# Designing a minibinder against a Microbispora SCP orthologue domain

An exposed β-strand offers backbone hydrogen bonds, but when its side chains are mostly small, it gives a partner little shape to recognise. This site on the bacterial SCP orthologue domain-containing protein from Microbispora posed that problem, with alanine, glycine and serine scattered among a few aromatic and charged residues along a strand and a neighbouring helix. All structures and binding outcomes here were computed, not measured.

Target sequence: MYEQYLHGVPEAADTVRRWARTTARQHHPALADECERIIARLVADAVPRTPADGLIKVVIIPSLTGLRIEVGDPGDPVPSGAGSEWAEVSTLAASFGASRTAQGHRAWAELRKPTRAGGDVR

Starting minibinder, 67 residues: QNYPEVYEIGIRLDSADEVTPELLEALARDFRDEYASPDDEVELDIEVLYYPDGTPTVVAILRKRRQ

Co-folded model of the target and the binder:
Amino acid sequence: MYEQYLHGVPEAADTVRRWARTTARQHHPALADECERIIARLVADAVPRTPADGLIKVVIIPSLTGLRIEVGDPGDPVPSGAGSEWAEVSTLAASFGASRTAQGHRAWAELRKPTRAGGDVR
Amino acid sequence: QNYPEVYEIGIRLDSADEVTPELLEALARDFRDEYASPDDEVELDIEVLYYPDGTPTVVAILRKRRQ
């Protein structure tokens, strides 16, 4: 498990990109581009919910089959409803999700390395 | 607080043929079991979104009501 904390500033997404690519390359090099794009998007979405003195927590969890990305922020004290910006994430991730509670906002995405045998097996 | 907790999950499938009532019911059951107790009051919505290439994404949203 790999963790980073970022300030809620517009530059946070760019700051996290190199760390995410390097971390992903250590475990699943074929997923490094996707990991970087997803984490930068999730962090960018978290910035407006994060006060200037607040922190965004970013986690990358490697597994044998891929990478899980988690991004948490303190969120609005009043939950704003379901996330609406899954367009890019849904094209890259095998699964994704979010929670919005009194404890804050958390979003996640799971990337899986491609298989040569073809389609998704359930 | 008067606002419910909200949980959202999306799962991309390889083809529209995988979207069956049995799959949707299983996803709904698993999602509810993960985030809610049997005595919780919840709203669970499931929607299937299709991309231009015909691939589906199943999106589920669970809202837990405050008692």
């Amino acid at each position: 498990m790999y963790e980073q904390y970022l300030h809620g500033v517009p530059e946070a997404a760019d700051t996290v990109r190199r760390w995410a690519r390097t971390t992903a390359r250590q475990h699943h090099p074929a997923l490094a581009d996707e990991c970087e794009r997803i984490i930068a998007r999730l962090v960018a979405d978290a910035v407006p919910r994060t006060p200037a003195d607040g922190l965004i927590k970013v986690v990358i969890i490697p597994s044998l089959t891929g990478l899980r990305i988690e991004v948490g922020d303190p969120g609005d004290p009043v939950p704003s409803g379901a996330g609406s910006e899954w367009a890019e994430v849904s094209t890259l991730a095998a699964s994704f999700g979010a929670s919005r509670t009194a404890q804050g906002h958390r979003a996640w995405a799971e990337l899986r390395k491609p298989t040569r045998a073809g389609g998704d097996v359930r | 607080q008067n606002y419910p907790e909200v949980y959202e999950i999306g799962i991309r499938l390889d083809s529209a043929d995988e979207v069956t009532p049995e799959l949707l019911e299983a996803l709904a059951r698993d999602f509810r079991d993960e985030y809610a107790s049997p005595d919780d009051e919840v709203e669970l919505d499931i929607e299937v979104l299709y991309y231009p290439d015909g691939t589906p994404t199943v999106v589920a949203i669970l809202r837990k009501r405050r008692q």

The binder's first strand paired with the target's, with binder Val6, Glu8, Gly10 and Arg12 making backbone hydrogen bonds to target Arg100, Ala98, Phe96 and Ala94, respectively. This design was the first lead, and every swap below refers to the binder.

## 1. I61V

Binder Ile61, on the third strand, rested against target Ala82. By the model's reckoning, the I61V design bound about as well as the current lead, which stayed in place. The shorter valine made no lasting contact, suggesting that the touch on Ala82 contributed little.

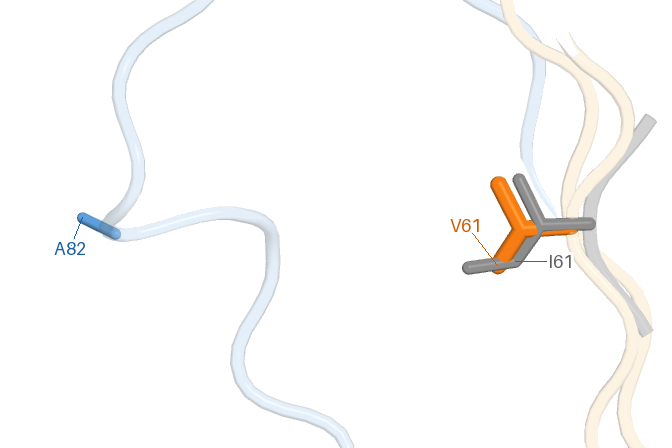
I61V beside target Ala82, with the old side chain in gray, the new one in orange and the target in blue. The close-ups each come from a single predicted structure, whose polar contacts are dashed; the text goes by what most predictions agree on, which may be fewer bonds.

## 2. V6H

Binder Val6, on the first strand, paired with the backbone of target Arg100. According to the prediction, V6H made the binder worse at holding the target, and it was dropped. No reliable pose emerged, but histidine favors β-structure less than valine does and may have loosened the pairing.

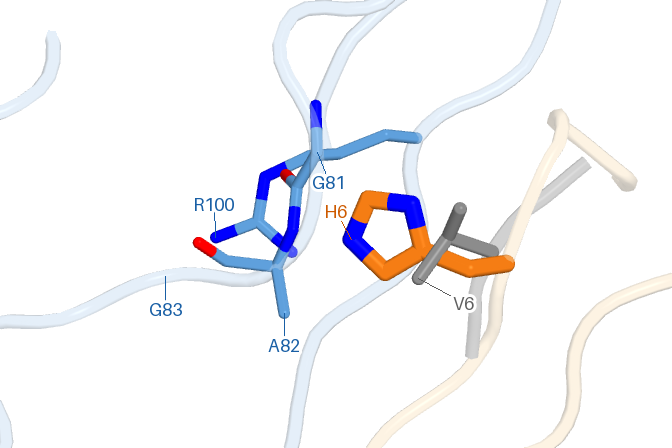
V6H laid onto the earlier design's pose, near target Gly81, Ala82, Gly83 and Arg100.

## 3. I61F

This swap put an aromatic ring where binder Ile61 met target Ala82. The takeaway was that predicted binding deteriorated, so isoleucine stayed. The complex could not be modelled with confidence. Since valine had been tolerated, phenylalanine may have been too bulky.

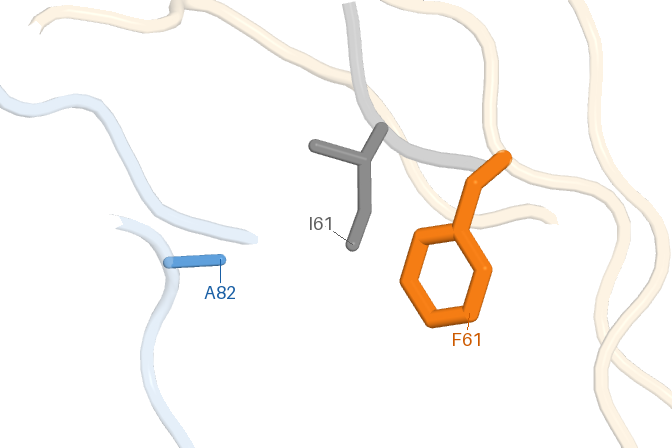
I61F laid onto the earlier design's pose, beside target Ala82.

## 4. E8L

Consider E8L, which removed binder Glu8's salt bridge to target Arg100 and its hydrogen bond to Trp86. Relative to the current lead, computed affinity was raised, and this design took over. Leu8 kept the backbone bond to target Ala98 and lay against Phe96 and Gly97. Covering this nonpolar patch was probably worth more than the polar bonds, which required a carboxylate to shed water.

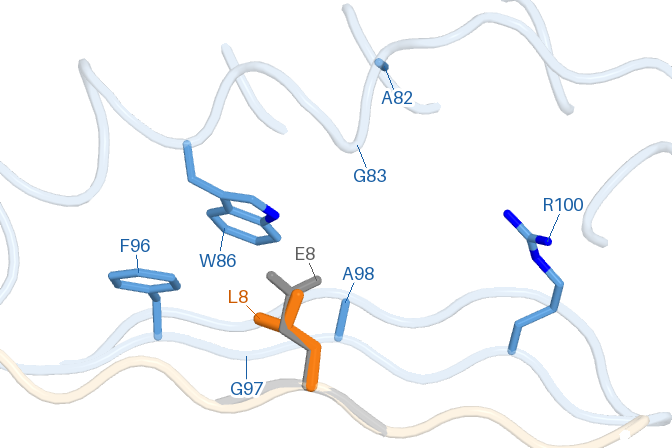
E8L among target Trp86, Phe96, Gly97, Ala98 and Arg100.

## 5. L8H+R12L

Binder Leu8 covered target Phe96 and Gly97, while binder Arg12 touched Ala94 and bonded to the backbones of Thr91 and Ala94. The model reckoned the L8H+R12L design a far weaker binder than the current lead, and it was discarded. No trustworthy pose was found. A polar ring on the nonpolar patch, the loss of arginine's contacts, or both could have been responsible.

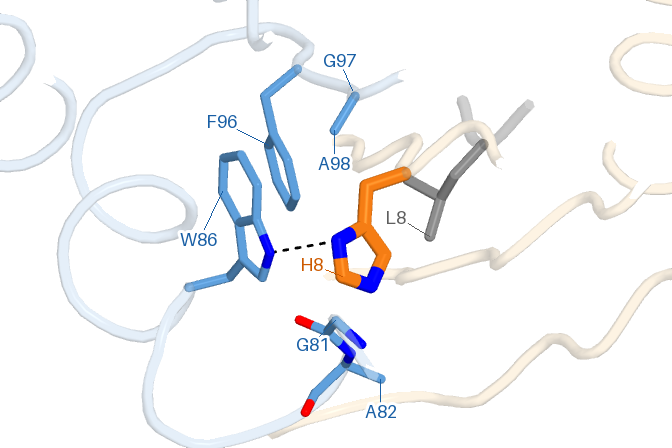
L8H with target Trp86, Phe96, Gly97 and Ala98.

## 6. Y51S

Binder Tyr51, on the second strand, leaned on target Ala87 and Ser90. Y51S was predicted to make the binder better at holding the target, and it was carried forward. Serine only grazed target Ser90 and Thr91, but binder Leu8 now reached target Trp86, and binder Thr57 met Ser90. Removing the large ring may have let the sheet settle against the helix.

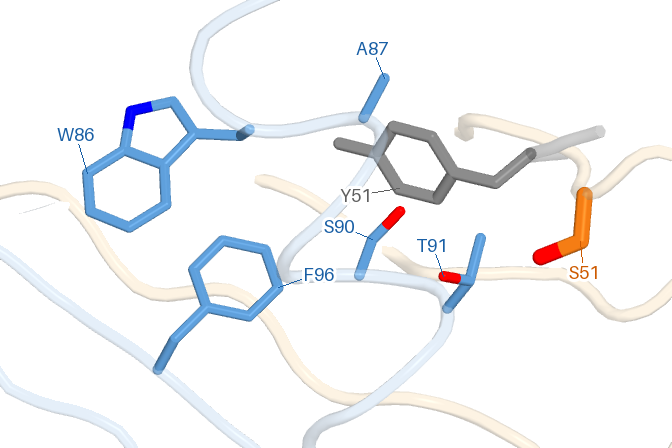
Y51S near target Trp86, Ala87, Ser90 and Thr91.

## 7. Y3F

Binder Tyr3, in the N-terminal loop, had no persistent target contact in the current lead. The takeaway for Y3F was that modelled binding held steady, so tyrosine remained. Phenylalanine touched target Pro77, but this peripheral contact apparently added little.

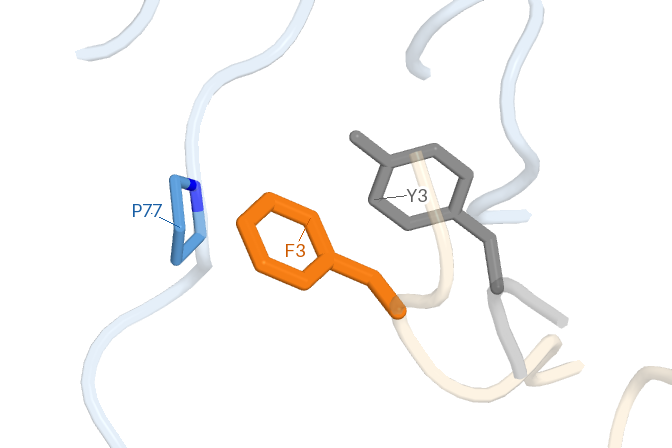
Y3F beside target Pro77.

## 8. L8M+I9H

Consider L8M+I9H, where binder Leu8 had covered target Trp86, Phe96 and Gly97, and binder Ile9 had touched Trp108. Expected affinity was neither raised nor lowered, and neither swap was kept. Both new residues preserved the old contacts, suggesting that flexible, nonpolar methionine could stand in for leucine.

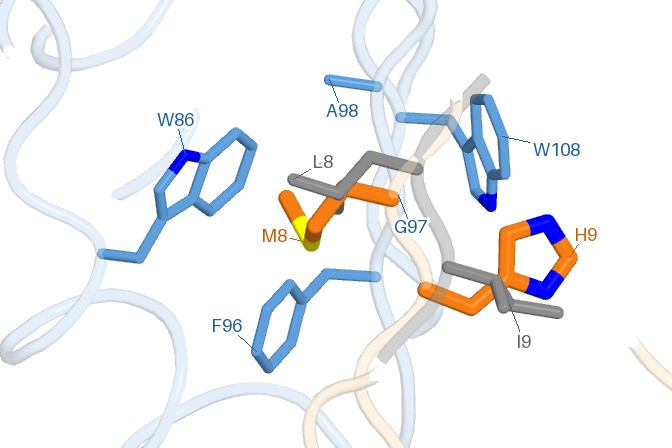
L8M+I9H with target Trp86, Phe96, Gly97 and Trp108.

## 9. F31M+V59I

Binder Phe31, in the first helix, had no regular target contact, and third-strand Val59 only brushed target Phe96. By the model's reckoning, F31M+V59I gave a stronger binder, which became the current lead. Ile59 fitted against target Gly83 and Phe96, Met31 stayed off the interface, and binder Ile9 lost its contact with target Trp108. Isoleucine's extra carbon plausibly filled a gap, though Met31 could have acted through the fold.

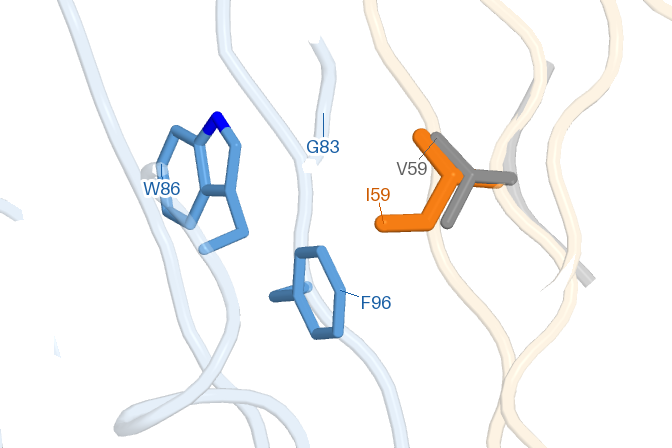
V59I with target Gly83, Trp86 and Phe96.

## 10. L49I+I61V

Binder Leu49, on the second strand, skimmed target Gly83, Ala87 and Ser90, as binder Ile61 did Ala82 and Gly83. According to the prediction, L49I+I61V left the binder no better or worse at holding the target, and the current lead stood. Ile49 remained marginal and Val61 made no consistent contact, so little useful packing seemed to have changed.

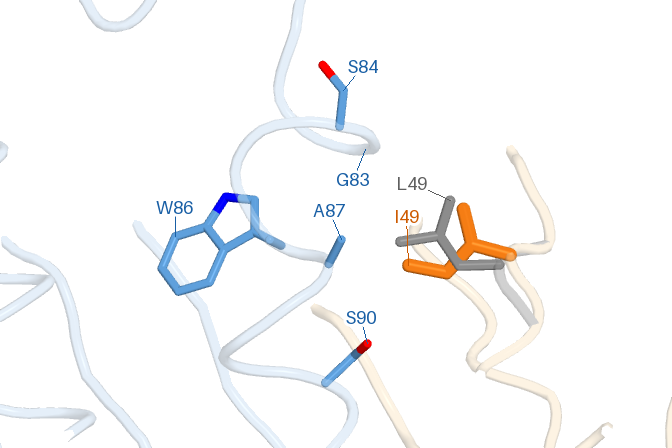
L49I near target Gly83, Ala87 and Ser90.

## 11. E5W+L8F

Binder Glu5, on the first strand, touched target Thr101, and binder Leu8 sat on Trp86, Phe96 and Gly97. The takeaway for E5W+L8F was that predicted binding deteriorated sharply, and both swaps were dropped. The rings kept those contacts, Phe8 added packing against target Ala98, and binder Ile9 regained Trp108, while binder Thr57 lost Ser90. These contacts did not explain so large a fall, though either ring might have strained the fit.

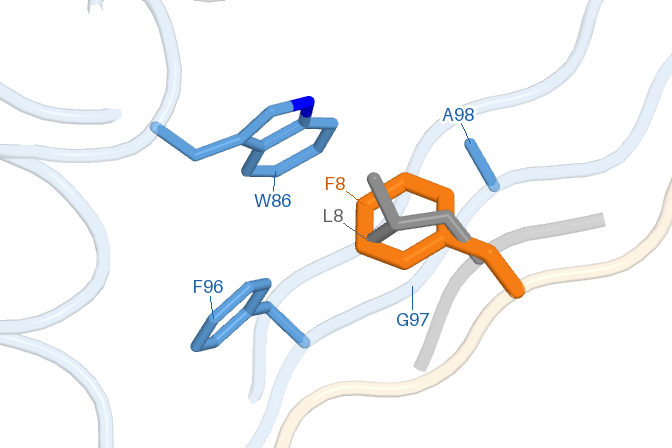
L8F among target Trp86, Phe96, Gly97 and Ala98.

## 12. G10F+L49W

Consider G10F+L49W, which enlarged both binder Gly10, the backbone partner of target Phe96, and binder Leu49, near the target helix. Computed affinity fell far below that of the current lead, which was retained. The binder could not be placed reliably. A ring at position 10 may have collided with Phe96, although crowding by the tryptophan was also possible.

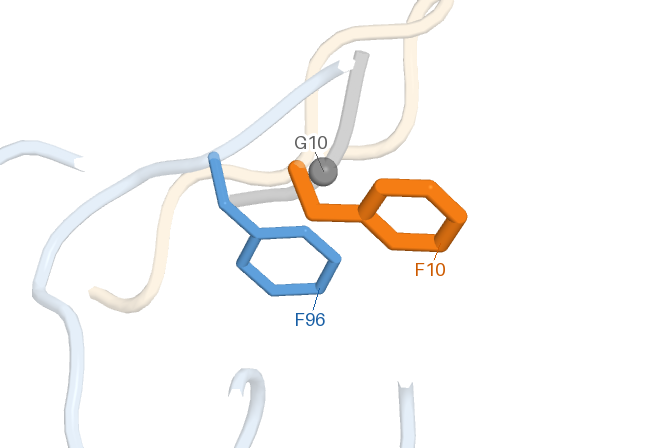
G10F beside target Phe96.

## 13. Q1S+E5D+Y7F+I9Y

In the binder, terminal Gln1 had no stable target contact, Glu5 touched target Thr101, Tyr7 lay on target Ser99 and Thr101, and Ile9 grazed target Phe96 and Gly97. The model rated Q1S+E5D+Y7F+I9Y a stronger binder than the current lead, and all four swaps were kept. Ser1 remained free, while Asp5 and Phe7 preserved the old contacts. Tyr9 reached target Trp108, and binder Ile11 met target Ser95. Aromatic packing against Trp108 was a plausible contributor, but no swap was tested alone.

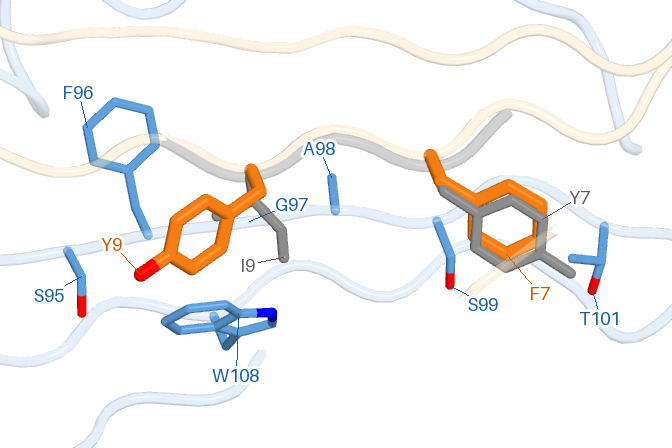
Y7F+I9Y with target Ser95, Ser99, Thr101 and Trp108.

## 14. V48I+S51H

On the binder's second strand, Val48 had no lasting target contact and Ser51 just reached target Thr91. According to the prediction, V48I+S51H made the binder better at holding the target, and this design became the current lead. Ile48 stayed off the interface, while His51 settled against target Ser90 and Thr91. Binder Arg12 lost its packing on target Ala94 and a hydrogen bond to the Ala93 backbone. Histidine may have offered a useful size between serine and tyrosine, though Ile48 could have helped indirectly.

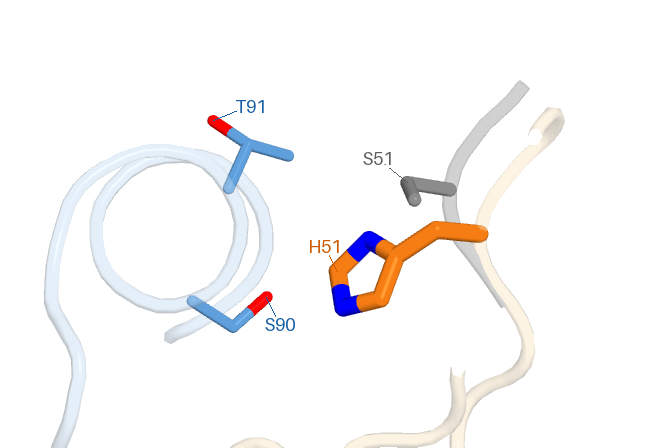
S51H beside target Ser90 and Thr91.

## 15. D5Q+L8I+R12Y+L49G

Binder Asp5 touched target Thr101, Leu8 covered the patch around target Phe96, Arg12 bonded to target Thr91 and Ala94, and Leu49 brushed target Ser90. The takeaway for D5Q+L8I+R12Y+L49G was that modelled binding deteriorated greatly, and the design was set aside. The binder took a different pose, with Ile8 on target Arg68, Tyr12 bonded to target Arg112, Gly49 skimming the target's sheet and Gln5 free. Together, the swaps apparently undid the original strand pairing.

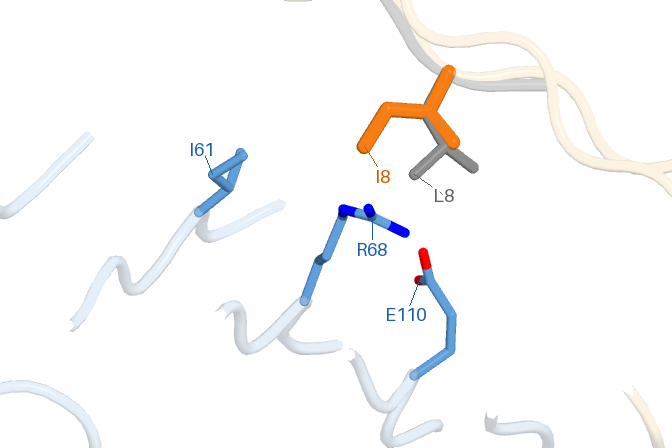
L8I with the old binder laid onto the new pose, near target Ile61, Arg68 and Glu110.

## 16. D5N+V6I+D14H+R63N

Consider D5N+V6I+D14H+R63N. Binder Asp5 touched target Thr101 and Val6 paired with target Arg100, while the binder's loop Asp14 grazed target Arg122 and its third-strand Arg63 grazed target Ser80 and Gly81. Predicted affinity was lowered, and the current lead stayed. Asn5 and Ile6 kept the old contacts, whereas His14 and Asn63 lost theirs. Such faint contacts hardly explained the result, though removing a negative charge near Arg122 may have mattered.

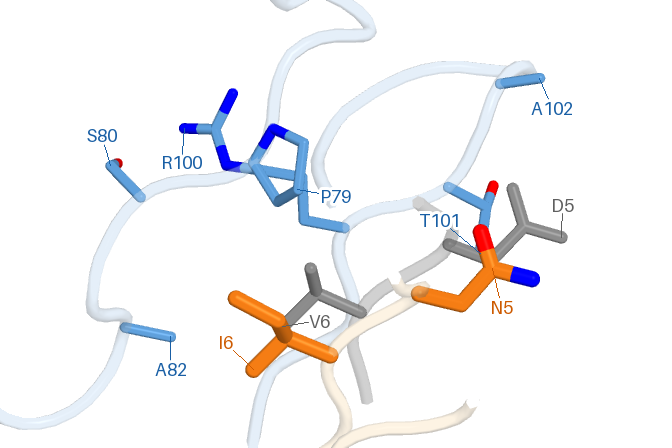
D5N+V6I near target Ser80, Arg100, Thr101 and Ala102.

## 17. L8R+H51R

Binder Leu8 lay on target Trp86, Phe96 and Gly97, and binder His51 on Ser90 and Thr91. By the model's reckoning, the L8R+H51R design was a far weaker binder than the current lead, and it was not adopted. No dependable pose was obtained. Burying a charge at position 8 was a likely cost, but the long arginine at 51 could also have interfered.

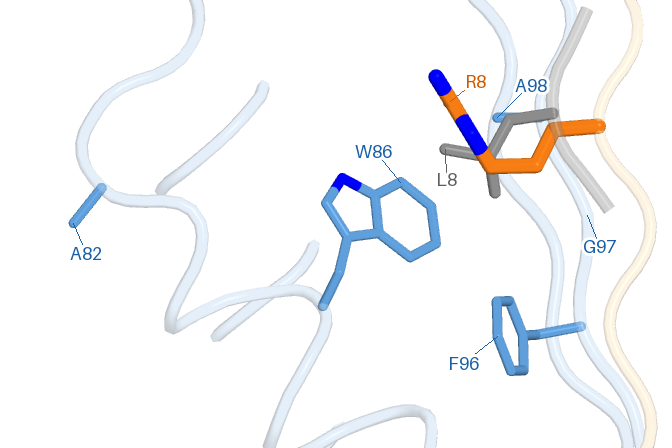
L8R with target Trp86, Phe96, Gly97 and Ala98.

## The final design

Design 14 was the best overall and was predicted to bind far better than the start, with a confidently modelled interface. Its net swaps were Q1S+E5D+Y7F+E8L+I9Y+F31M+V48I+Y51H+V59I.

Final sequence: SNYPDVFLYGIRLDSADEVTPELLEALARDMRDEYASPDDEVELDIEILYHPDGTPTVIAILRKRRQ

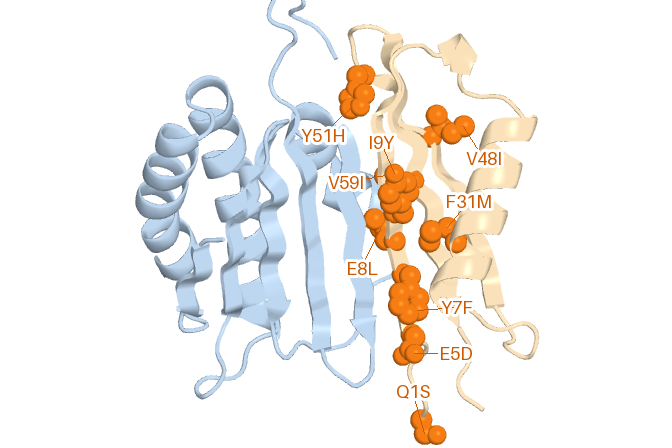
The final complex, with the target in pale blue, the binder in pale orange and side chains that differ from the start as orange spheres.

## What this target wants

The predictions favored a binder strand paired through positions 6, 8, 10 and 12 to target Arg100, Ala98, Phe96 and Ala94. Along it, they favored valine at 6, glycine at 10, arginine at 12 and a medium-sized nonpolar side chain at 8, where leucine outperformed a salt-bridging glutamate.

Around that strand, the best design placed binder Phe7 on target Ser99 and Thr101, Tyr9 on target Trp108, Thr57 and Ile59 on target Phe96, and His51 on target Ser90 and Thr91. The new residues among these arrived in combinations, so their individual value remained uncertain. Conservative swaps at binder positions 3, 49 and 61 made little predicted difference.

The predictions disfavored histidine at binder position 6, tyrosine at 51 and phenylalanine at 61. On the less direct evidence of combined swaps, they also argued against a ring or positive charge at 8, added bulk at 10 and 49, and replacing Arg12.